# Mutating a minibinder against SphR

The target is the alkaline phosphatase synthesis transcriptional regulatory protein SphR from Lachnospiraceae.

Target sequence: MKKYIGDLEKVRVCQKIVYMADSSNEQSVFYDCLSREYPIVYQPIQDNLDLFLILEQTTVLCIIEMIRFSENSRKLIGAIRRKTNMPILFISKTNLDVKRKEENRFAIESGADEYWGCSMDIEEKMLRLKALIRLQNRIRETSTIWYFQKLQIVLGSRQVFCGEIEIILTKIEFDIICFLAQQNGRVVTYKELYEAVWNREYLRDDANIMAHIHRIRQKIEKDIKKPEYIQNVYGVGYRFGEFAQEVS

Starting binder: MRELIRALLAEVIALMREDGDPEEDVDNMVLATKISQDQYGDREVIRFLRDQIRNVRRRLRRRR

Modelled complex:
Amino acid sequence: MKKYIGDLEKVRVCQKIVYMADSSNEQSVFYDCLSREYPIVYQPIQDNLDLFLILEQTTVLCIIEMIRFSENSRKLIGAIRRKTNMPILFISKTNLDVKRKEENRFAIESGADEYWGCSMDIEEKMLRLKALIRLQNRIRETSTIWYFQKLQIVLGSRQVFCGEIEIILTKIEFDIICFLAQQNGRVVTYKELYEAVWNREYLRDDANIMAHIHRIRQKIEKDIKKPEYIQNVYGVGYRFGEFAQEVS
Amino acid sequence: MRELIRALLAEVIALMREDGDPEEDVDNMVLATKISQDQYGDREVIRFLRDQIRNVRRRLRRRR
């Protein structure tokens, strides 16, 4: 039997950038620097633009590079924004300082998250781009749904479902299950669990941990005497299921 | 054995109330005692309760 990663579906994938431009510009210094760190899918802006590439789960940033901001730019940004919350970066090739503030305002109002003129240096571009991707990664983690057999954990809304039925958890109960599930089957000590969930120093409050684990099990386990999701490791702590470690 | 478990539980509850612990924490101690007894048996419950008594006594001394 091959390794299992989570219950079935959580596989880390390579992140990519969709780079759209109104001209063929594969050789810019910025593009070269960017391509060394991220996979890039380059797409000329023309009829039949493939928005499915933008919607793929591996896409973390959309770059739109045009000579200047225009009505076509506004329409394109809007179309993308209606379908996704991922970061949209607009880059203007123009060097007209007098229009830079106006274009920035229009790009942001249209749904872009950043507007760059042509004078920003490469180091600043790369730093700002990495910050944008870091923010996107944090947002995706909060909107992620984890699947474990019949159990679904919705991180952003803090909801848990068994099949189609919602399981109502208290704040502490959700925090416990979420923290344990994040460990990919690693054994979590009583101390680790307590300090992560209660945000307080562990002073051997094992009774509180045990009571909350028991209540979770009553809600999610088919048979609490033979738990499938939250398993004891006597004298040490708990683990979430028997899941293989994920390999990235 | 069960008389000893009741006595130890009563002692830890009394100490927790002296420490000012919330009644929810007292309820959790009672539940944890039952869980421990069901899962691990009377010897382990006695060890657990004695450990908890020591912990509450440490907390009470720190409040002086």

Every structure and binding effect described here is computed, not measured.

## Q39M, E44L and N55D

Against the starting design, the predicted binding outcome for Q39M, E44L and N55D is a loss. Binder D55 gains a salt bridge to target R204, but binder D51 and Q52 lose their bonds to that arginine. The hydrophobic M39 and L44 also give up hydrogen bonds to target N232 and Y234. The new charge pair probably cannot repay all that.

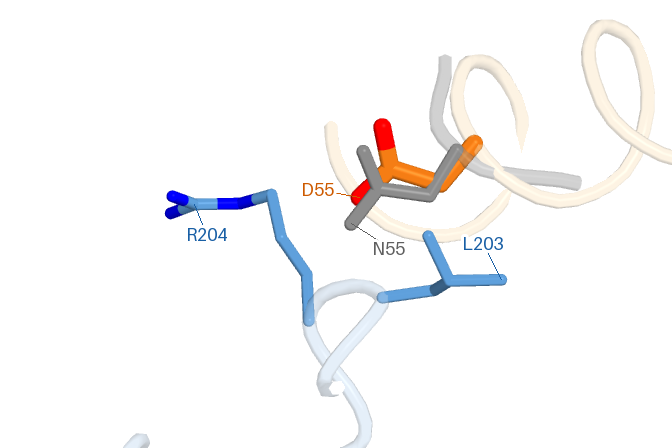
N55D near target L203 and R204, with the old side chain gray, the new one orange and target residues blue. These views use one predicted model apiece and draw its polar contacts as dashes; the text counts only contacts that most of the models share.

## M29L and I35L

The M29L/I35L mutant is predicted to bind worse than the start. Binder L29 rests against target A207 as methionine did, while L35 keeps target H214 but lets go of M210. Both mutations preserve hydrophobicity, so side-chain shape is the likelier problem.

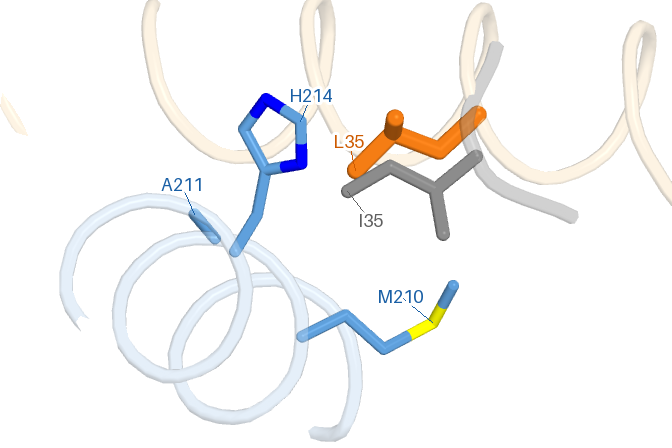
I35L with target M210, A211 and H214.

## D25N, S36D and D51E

The D25N/S36D/D51E mutant models as a worse binder than the start, which remains the current lead. Binder position 25 still only grazes target N208, and E51 keeps the salt bridge to target R204. However, D36 now presses on target M210, while binder I35 loses that methionine and Q52 loses its hydrogen bond. A carboxylate against a greasy side chain is a plausible cost.

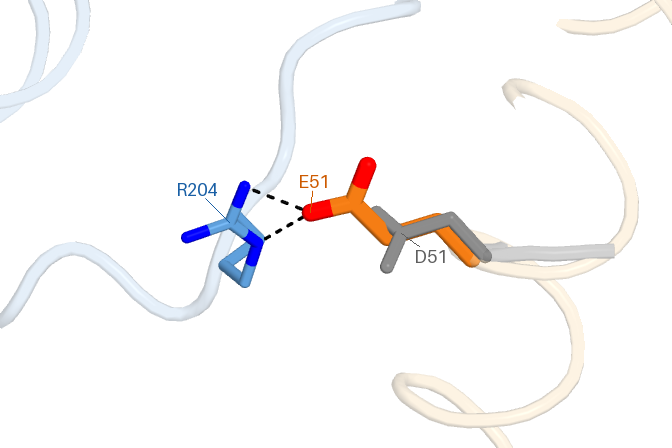
D51E with target R204.

## I35V and Q39W

On this prediction, I35V with Q39W makes binding stronger, and the mutant becomes the current lead. Binder W39 trades a hydrogen bond to target N232 for packing against both N232 and P227. The smaller V35 keeps target H214 but loses M210, and binder L31 picks up target R215. Aromatic rings sit well against proline, which may explain the gain, though neither mutation is tested alone.

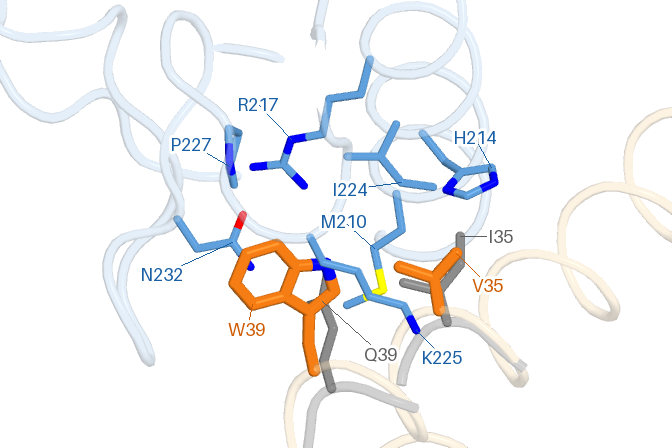
Q39W and I35V with target residues including M210, H214, P227 and N232.

## F48N and N55E

The binder now receives F48N and N55E, and the predicted outcome is a steep decline, with no reliable placement on the target. In the current lead, F48 covers target A207 and M210, while N55 lies against target R204 and hydrogen-bonds to its backbone. A small amide probably cannot replace the phenyl ring on that hydrophobic patch, although N55E may contribute too.

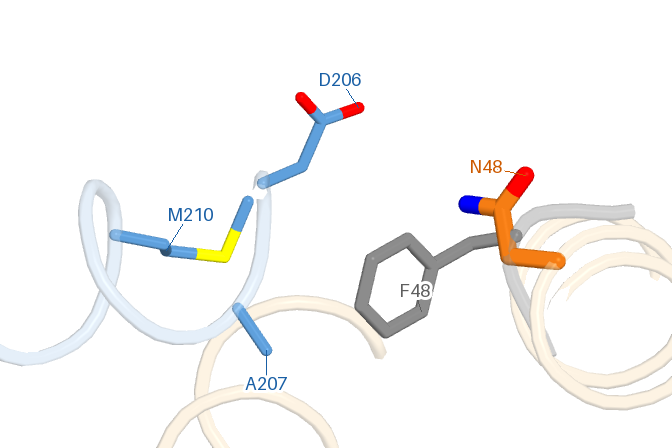
F48N with target D206, A207 and M210.

## A32L and Q52S

Under A32L and Q52S, predicted affinity drops sharply and the binding mode becomes uncertain. In the current lead, A32 sits against target A207 and M210, and Q52 hydrogen-bonds to the backbone of target R204. Leucine may be too bulky for the first job, and serine too short for the second.

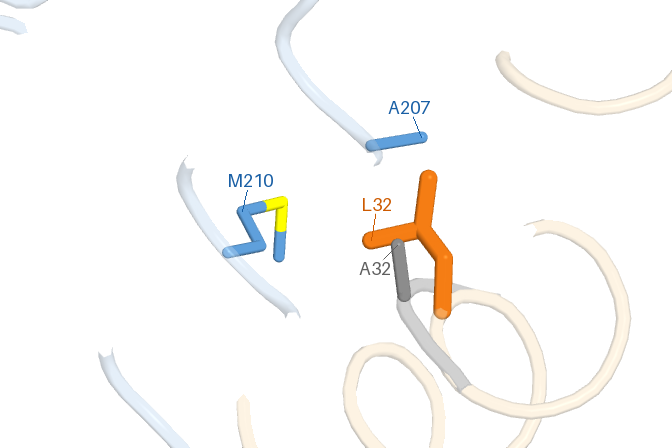
A32L with target A207 and M210.

## D25E and L31K

Compared with the current lead, D25E with L31K brings a large loss in predicted binding and no trustworthy complex. Binder D25 only brushes target N208, whereas L31 lies across target A211, H214 and R215. That makes lysine the likelier culprit, since it would replace hydrophobic packing with a positive charge beside an arginine.

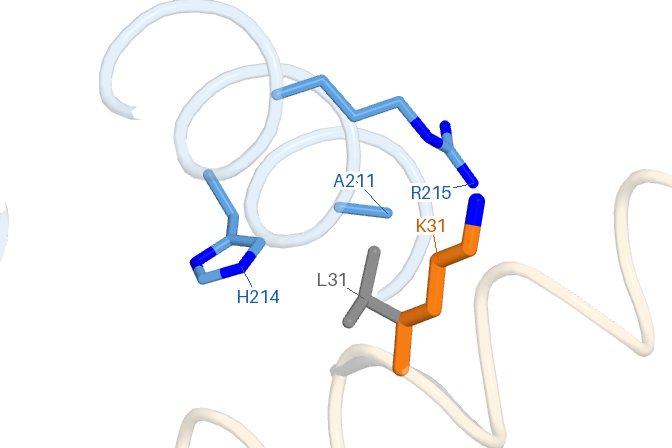
L31K laid onto the earlier design's pose, with target A211, H214 and R215.

## L4R and N55A

The L4R/N55A mutant is predicted to bind better and becomes the current lead. Binder position 4 has no lasting target contact before or after. A55 still touches target R204 but drops the backbone hydrogen bond, and binder L31 loses target R215. These contacts do not explain the gain, though alanine's preference for helices might help.

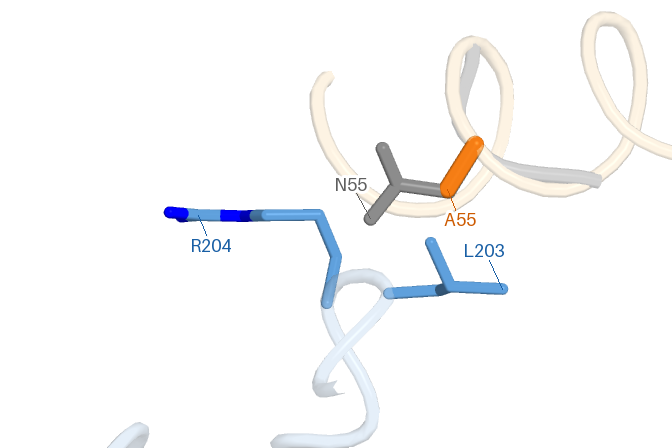
N55A with target L203 and R204.

## N28D and M29I

The N28D/M29I mutant models as a far worse binder than the current lead and cannot be placed with confidence. Binder N28 hydrogen-bonds to target N208 and R215 while touching A211, and M29 leans on target A207. Aspartate might look attractive near arginine, but it lacks the amide's hydrogen-bond donor. The branched isoleucine may also fit poorly.

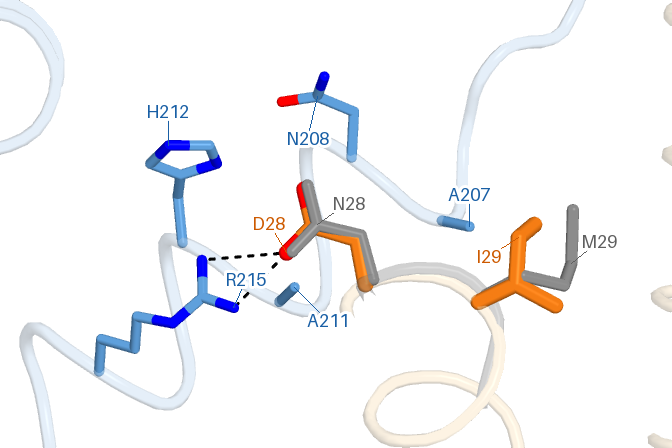
N28D and M29I with target A207, N208, A211, H212 and R215.

## D19A and V45A

D19A with V45A is expected to make binding stronger, so both mutations join the current lead. Neither binder position holds a target contact before or after, but binder V35 now reaches target M210. A small adjustment in how the helices sit together could be responsible.

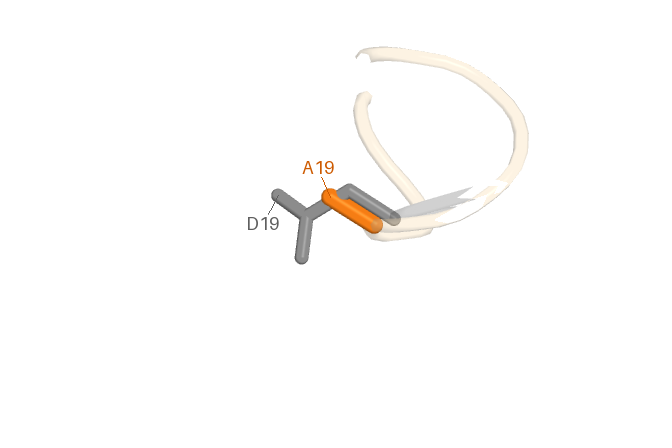
D19A, with no target residue close enough to draw.

## V35F, E44L and Q52W

With V35F, E44L and Q52W in the binder, the predicted result is a severe decline and an unresolved binding mode. In the current lead, V35 touches target M210 and H214, E44 packs against and hydrogen-bonds to target Y234, and Q52 bonds to the target R204 backbone. Large rings may crowd the interface, while leucine cannot supply the bond to tyrosine.

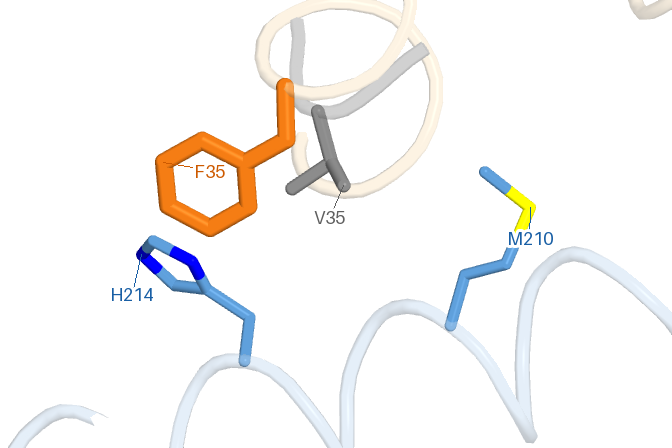
V35F laid onto the earlier design's pose, with target M210 and H214.

## D27R and D51G

Under D27R and D51G, predicted affinity hardly moves, and the current lead stays. Binder position 27 has no stable target contact with either charge. G51 gives up the salt bridge to target R204, which suggests that this pair contributes little, as is common for surface salt bridges.

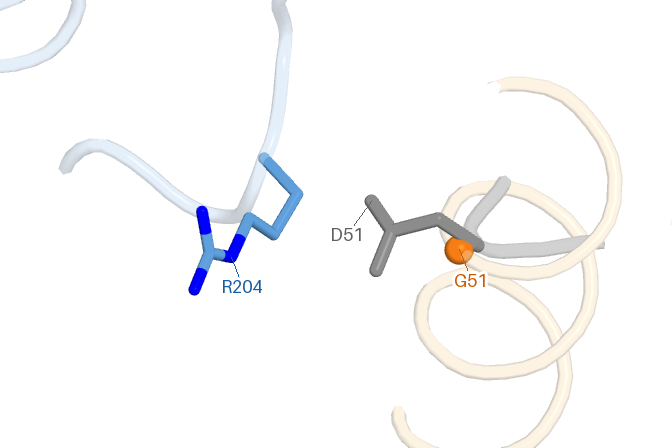
D51G with target R204.

## Y40S and Q52W

Relative to the current lead, the predicted outcome for Y40S with Q52W is a heavy loss, leaving no dependable complex. Binder Y40 hydrogen-bonds to target N232 and lies against Y234, and serine is probably too short for either role. Tryptophan may also disrupt binder Q52's bond to the target R204 backbone, so the blame cannot be assigned.

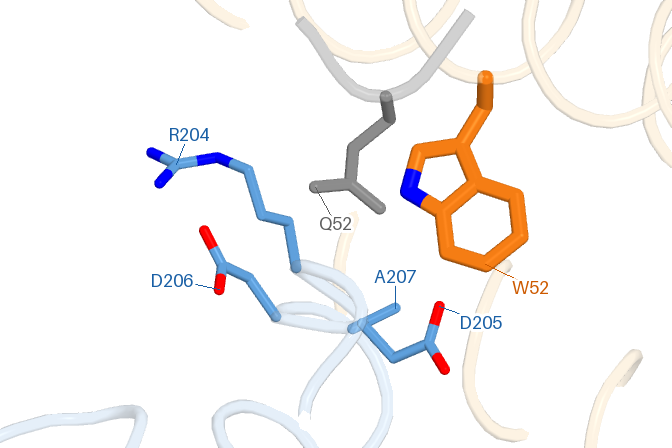
Q52W with target R204, D205, D206 and A207.

## N28M and V35E

The N28M/V35E mutant is predicted to bind far worse, with no convincing position on the target. Methionine cannot reproduce binder N28's hydrogen bonds to target N208 and R215. Glutamate would put a charge where valine meets target M210 and H214. Either mismatch could be enough.

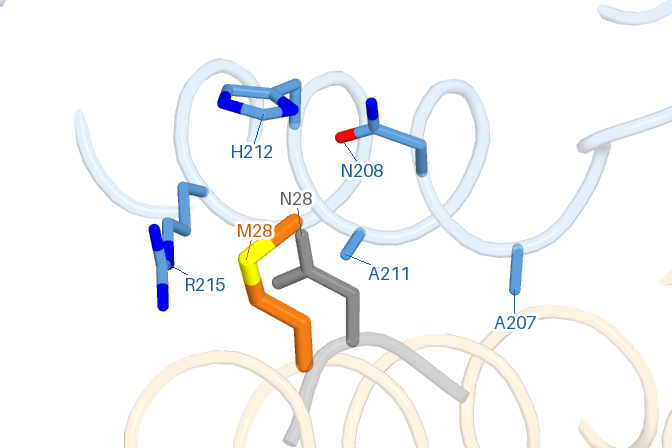
N28M with target A207, N208, A211, H212 and R215.

## W39S, R47H and D51E

The W39S/R47H/D51E mutant models as a worse binder than the current lead. Binder S39 loses the packing against target P227 and N232, H47 loses a glancing touch on target Y234, and E51 makes no salt bridge to target R204. Since the D27R/D51G mutant tolerates losing that bridge, the missing tryptophan is the main suspect.

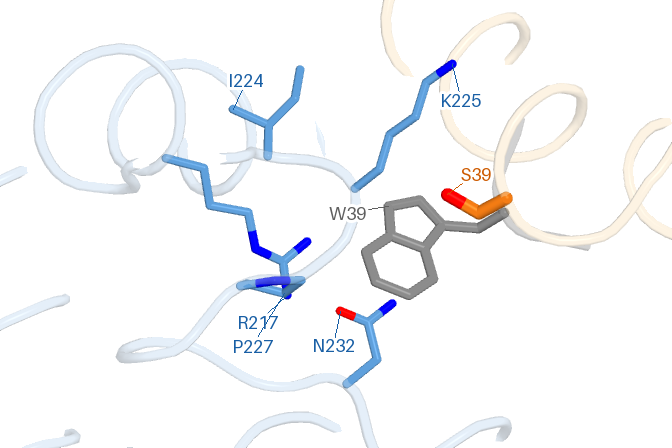
W39S with target R217, I224, K225, P227 and N232.

## D21L, D27E and R64Q

On this prediction, D21L, D27E and R64Q together strengthen binding, and the mutant takes over as the current lead. None of these binder positions engages the target steadily. Elsewhere, binder R59 gains packing against target L203 and a salt bridge to D205, while binder E44 stops packing against target Y234. The benefit may therefore come indirectly, through R59.

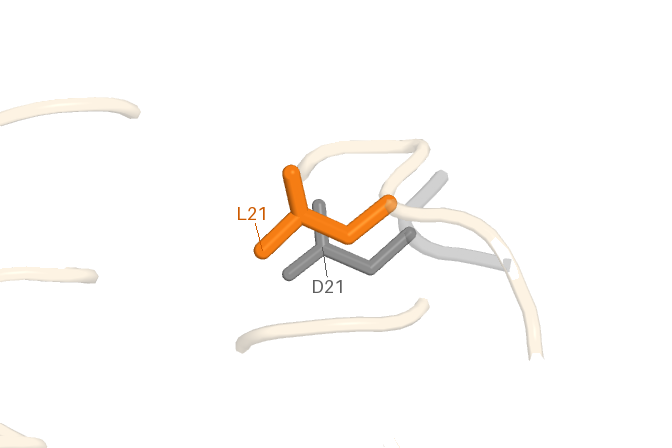
D21L, with no target residue near enough to show.

## A32W and Q52D

Putting A32W and Q52D into the binder gives a large predicted decline and no credible bound arrangement. Tryptophan probably cannot fit where alanine meets target A207 and M210. Aspartate is shorter than glutamine and cannot donate a hydrogen bond, so the link to the target R204 backbone may fail too.

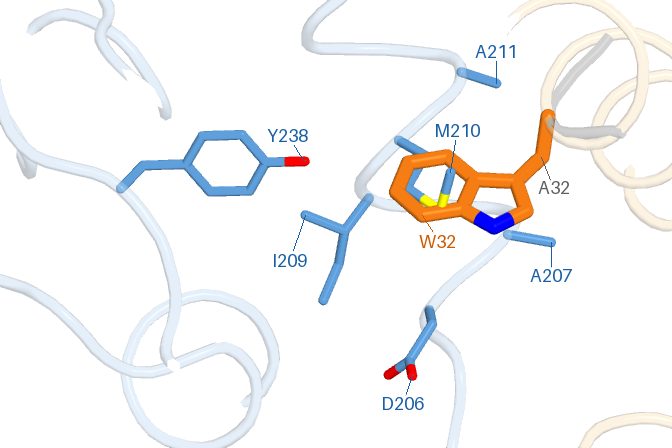
A32W laid onto the earlier design's pose, with target residues including A207, M210 and Y238.

## M1S and D51G

Under M1S and D51G, predicted affinity stays about level, and neither mutation is kept. Binder position 1 has no lasting target contact either way. G51 removes both the salt bridge to target R204 and a close approach to the like-charged target D206, so the lost attraction and repulsion may roughly cancel.

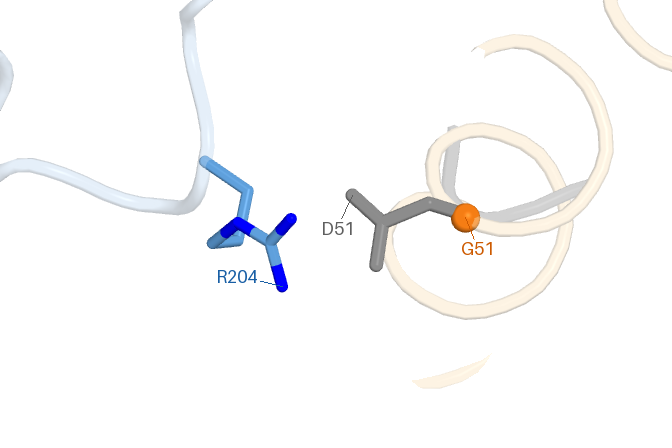
D51G beside target R204.

## What this target wants from a binder

The best design carries L4R, D19A, D21L, D27E, I35V, Q39W, V45A, N55A and R64Q. It is predicted to bind far better than the start, with a confidently modelled interface.

Final sequence: MRERIRALLAEVIALMREAGLPEEDVENMVLATKVSQDWYGDREAIRFLRDQIRAVRRRLRRRQ

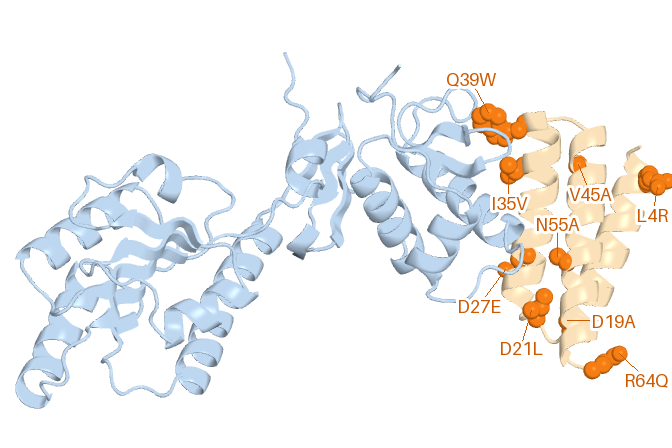
The final complex, with the target pale blue, the binder pale orange and side chains that differ from the start as orange spheres.

The predictions favor a hydrophobic center built from the binder's second and third helices. Binder M29, a small A32 and an aromatic F48 cover the patch around target A207 and M210. Aliphatic L31 and V35 meet target H214, and a broad ring at binder position 39 reaches target P227.

Around that center, they favor keeping the hydrogen bonds from binder N28 to target N208 and R215, Y40 to target N232, E44 to target Y234, and Q52 to the target R204 backbone. Binder R59 adds a positive charge beside target D205. Alanine suffices at binder position 55, and the D51 salt bridge looks optional.

They disfavor bulk at binder position 32, charges at 31, 35 or 36, small polar replacements for the interface aromatics, and swapping out the amides at 28 and 52. Every mutant combines mutations, so these preferences for individual positions remain inferences.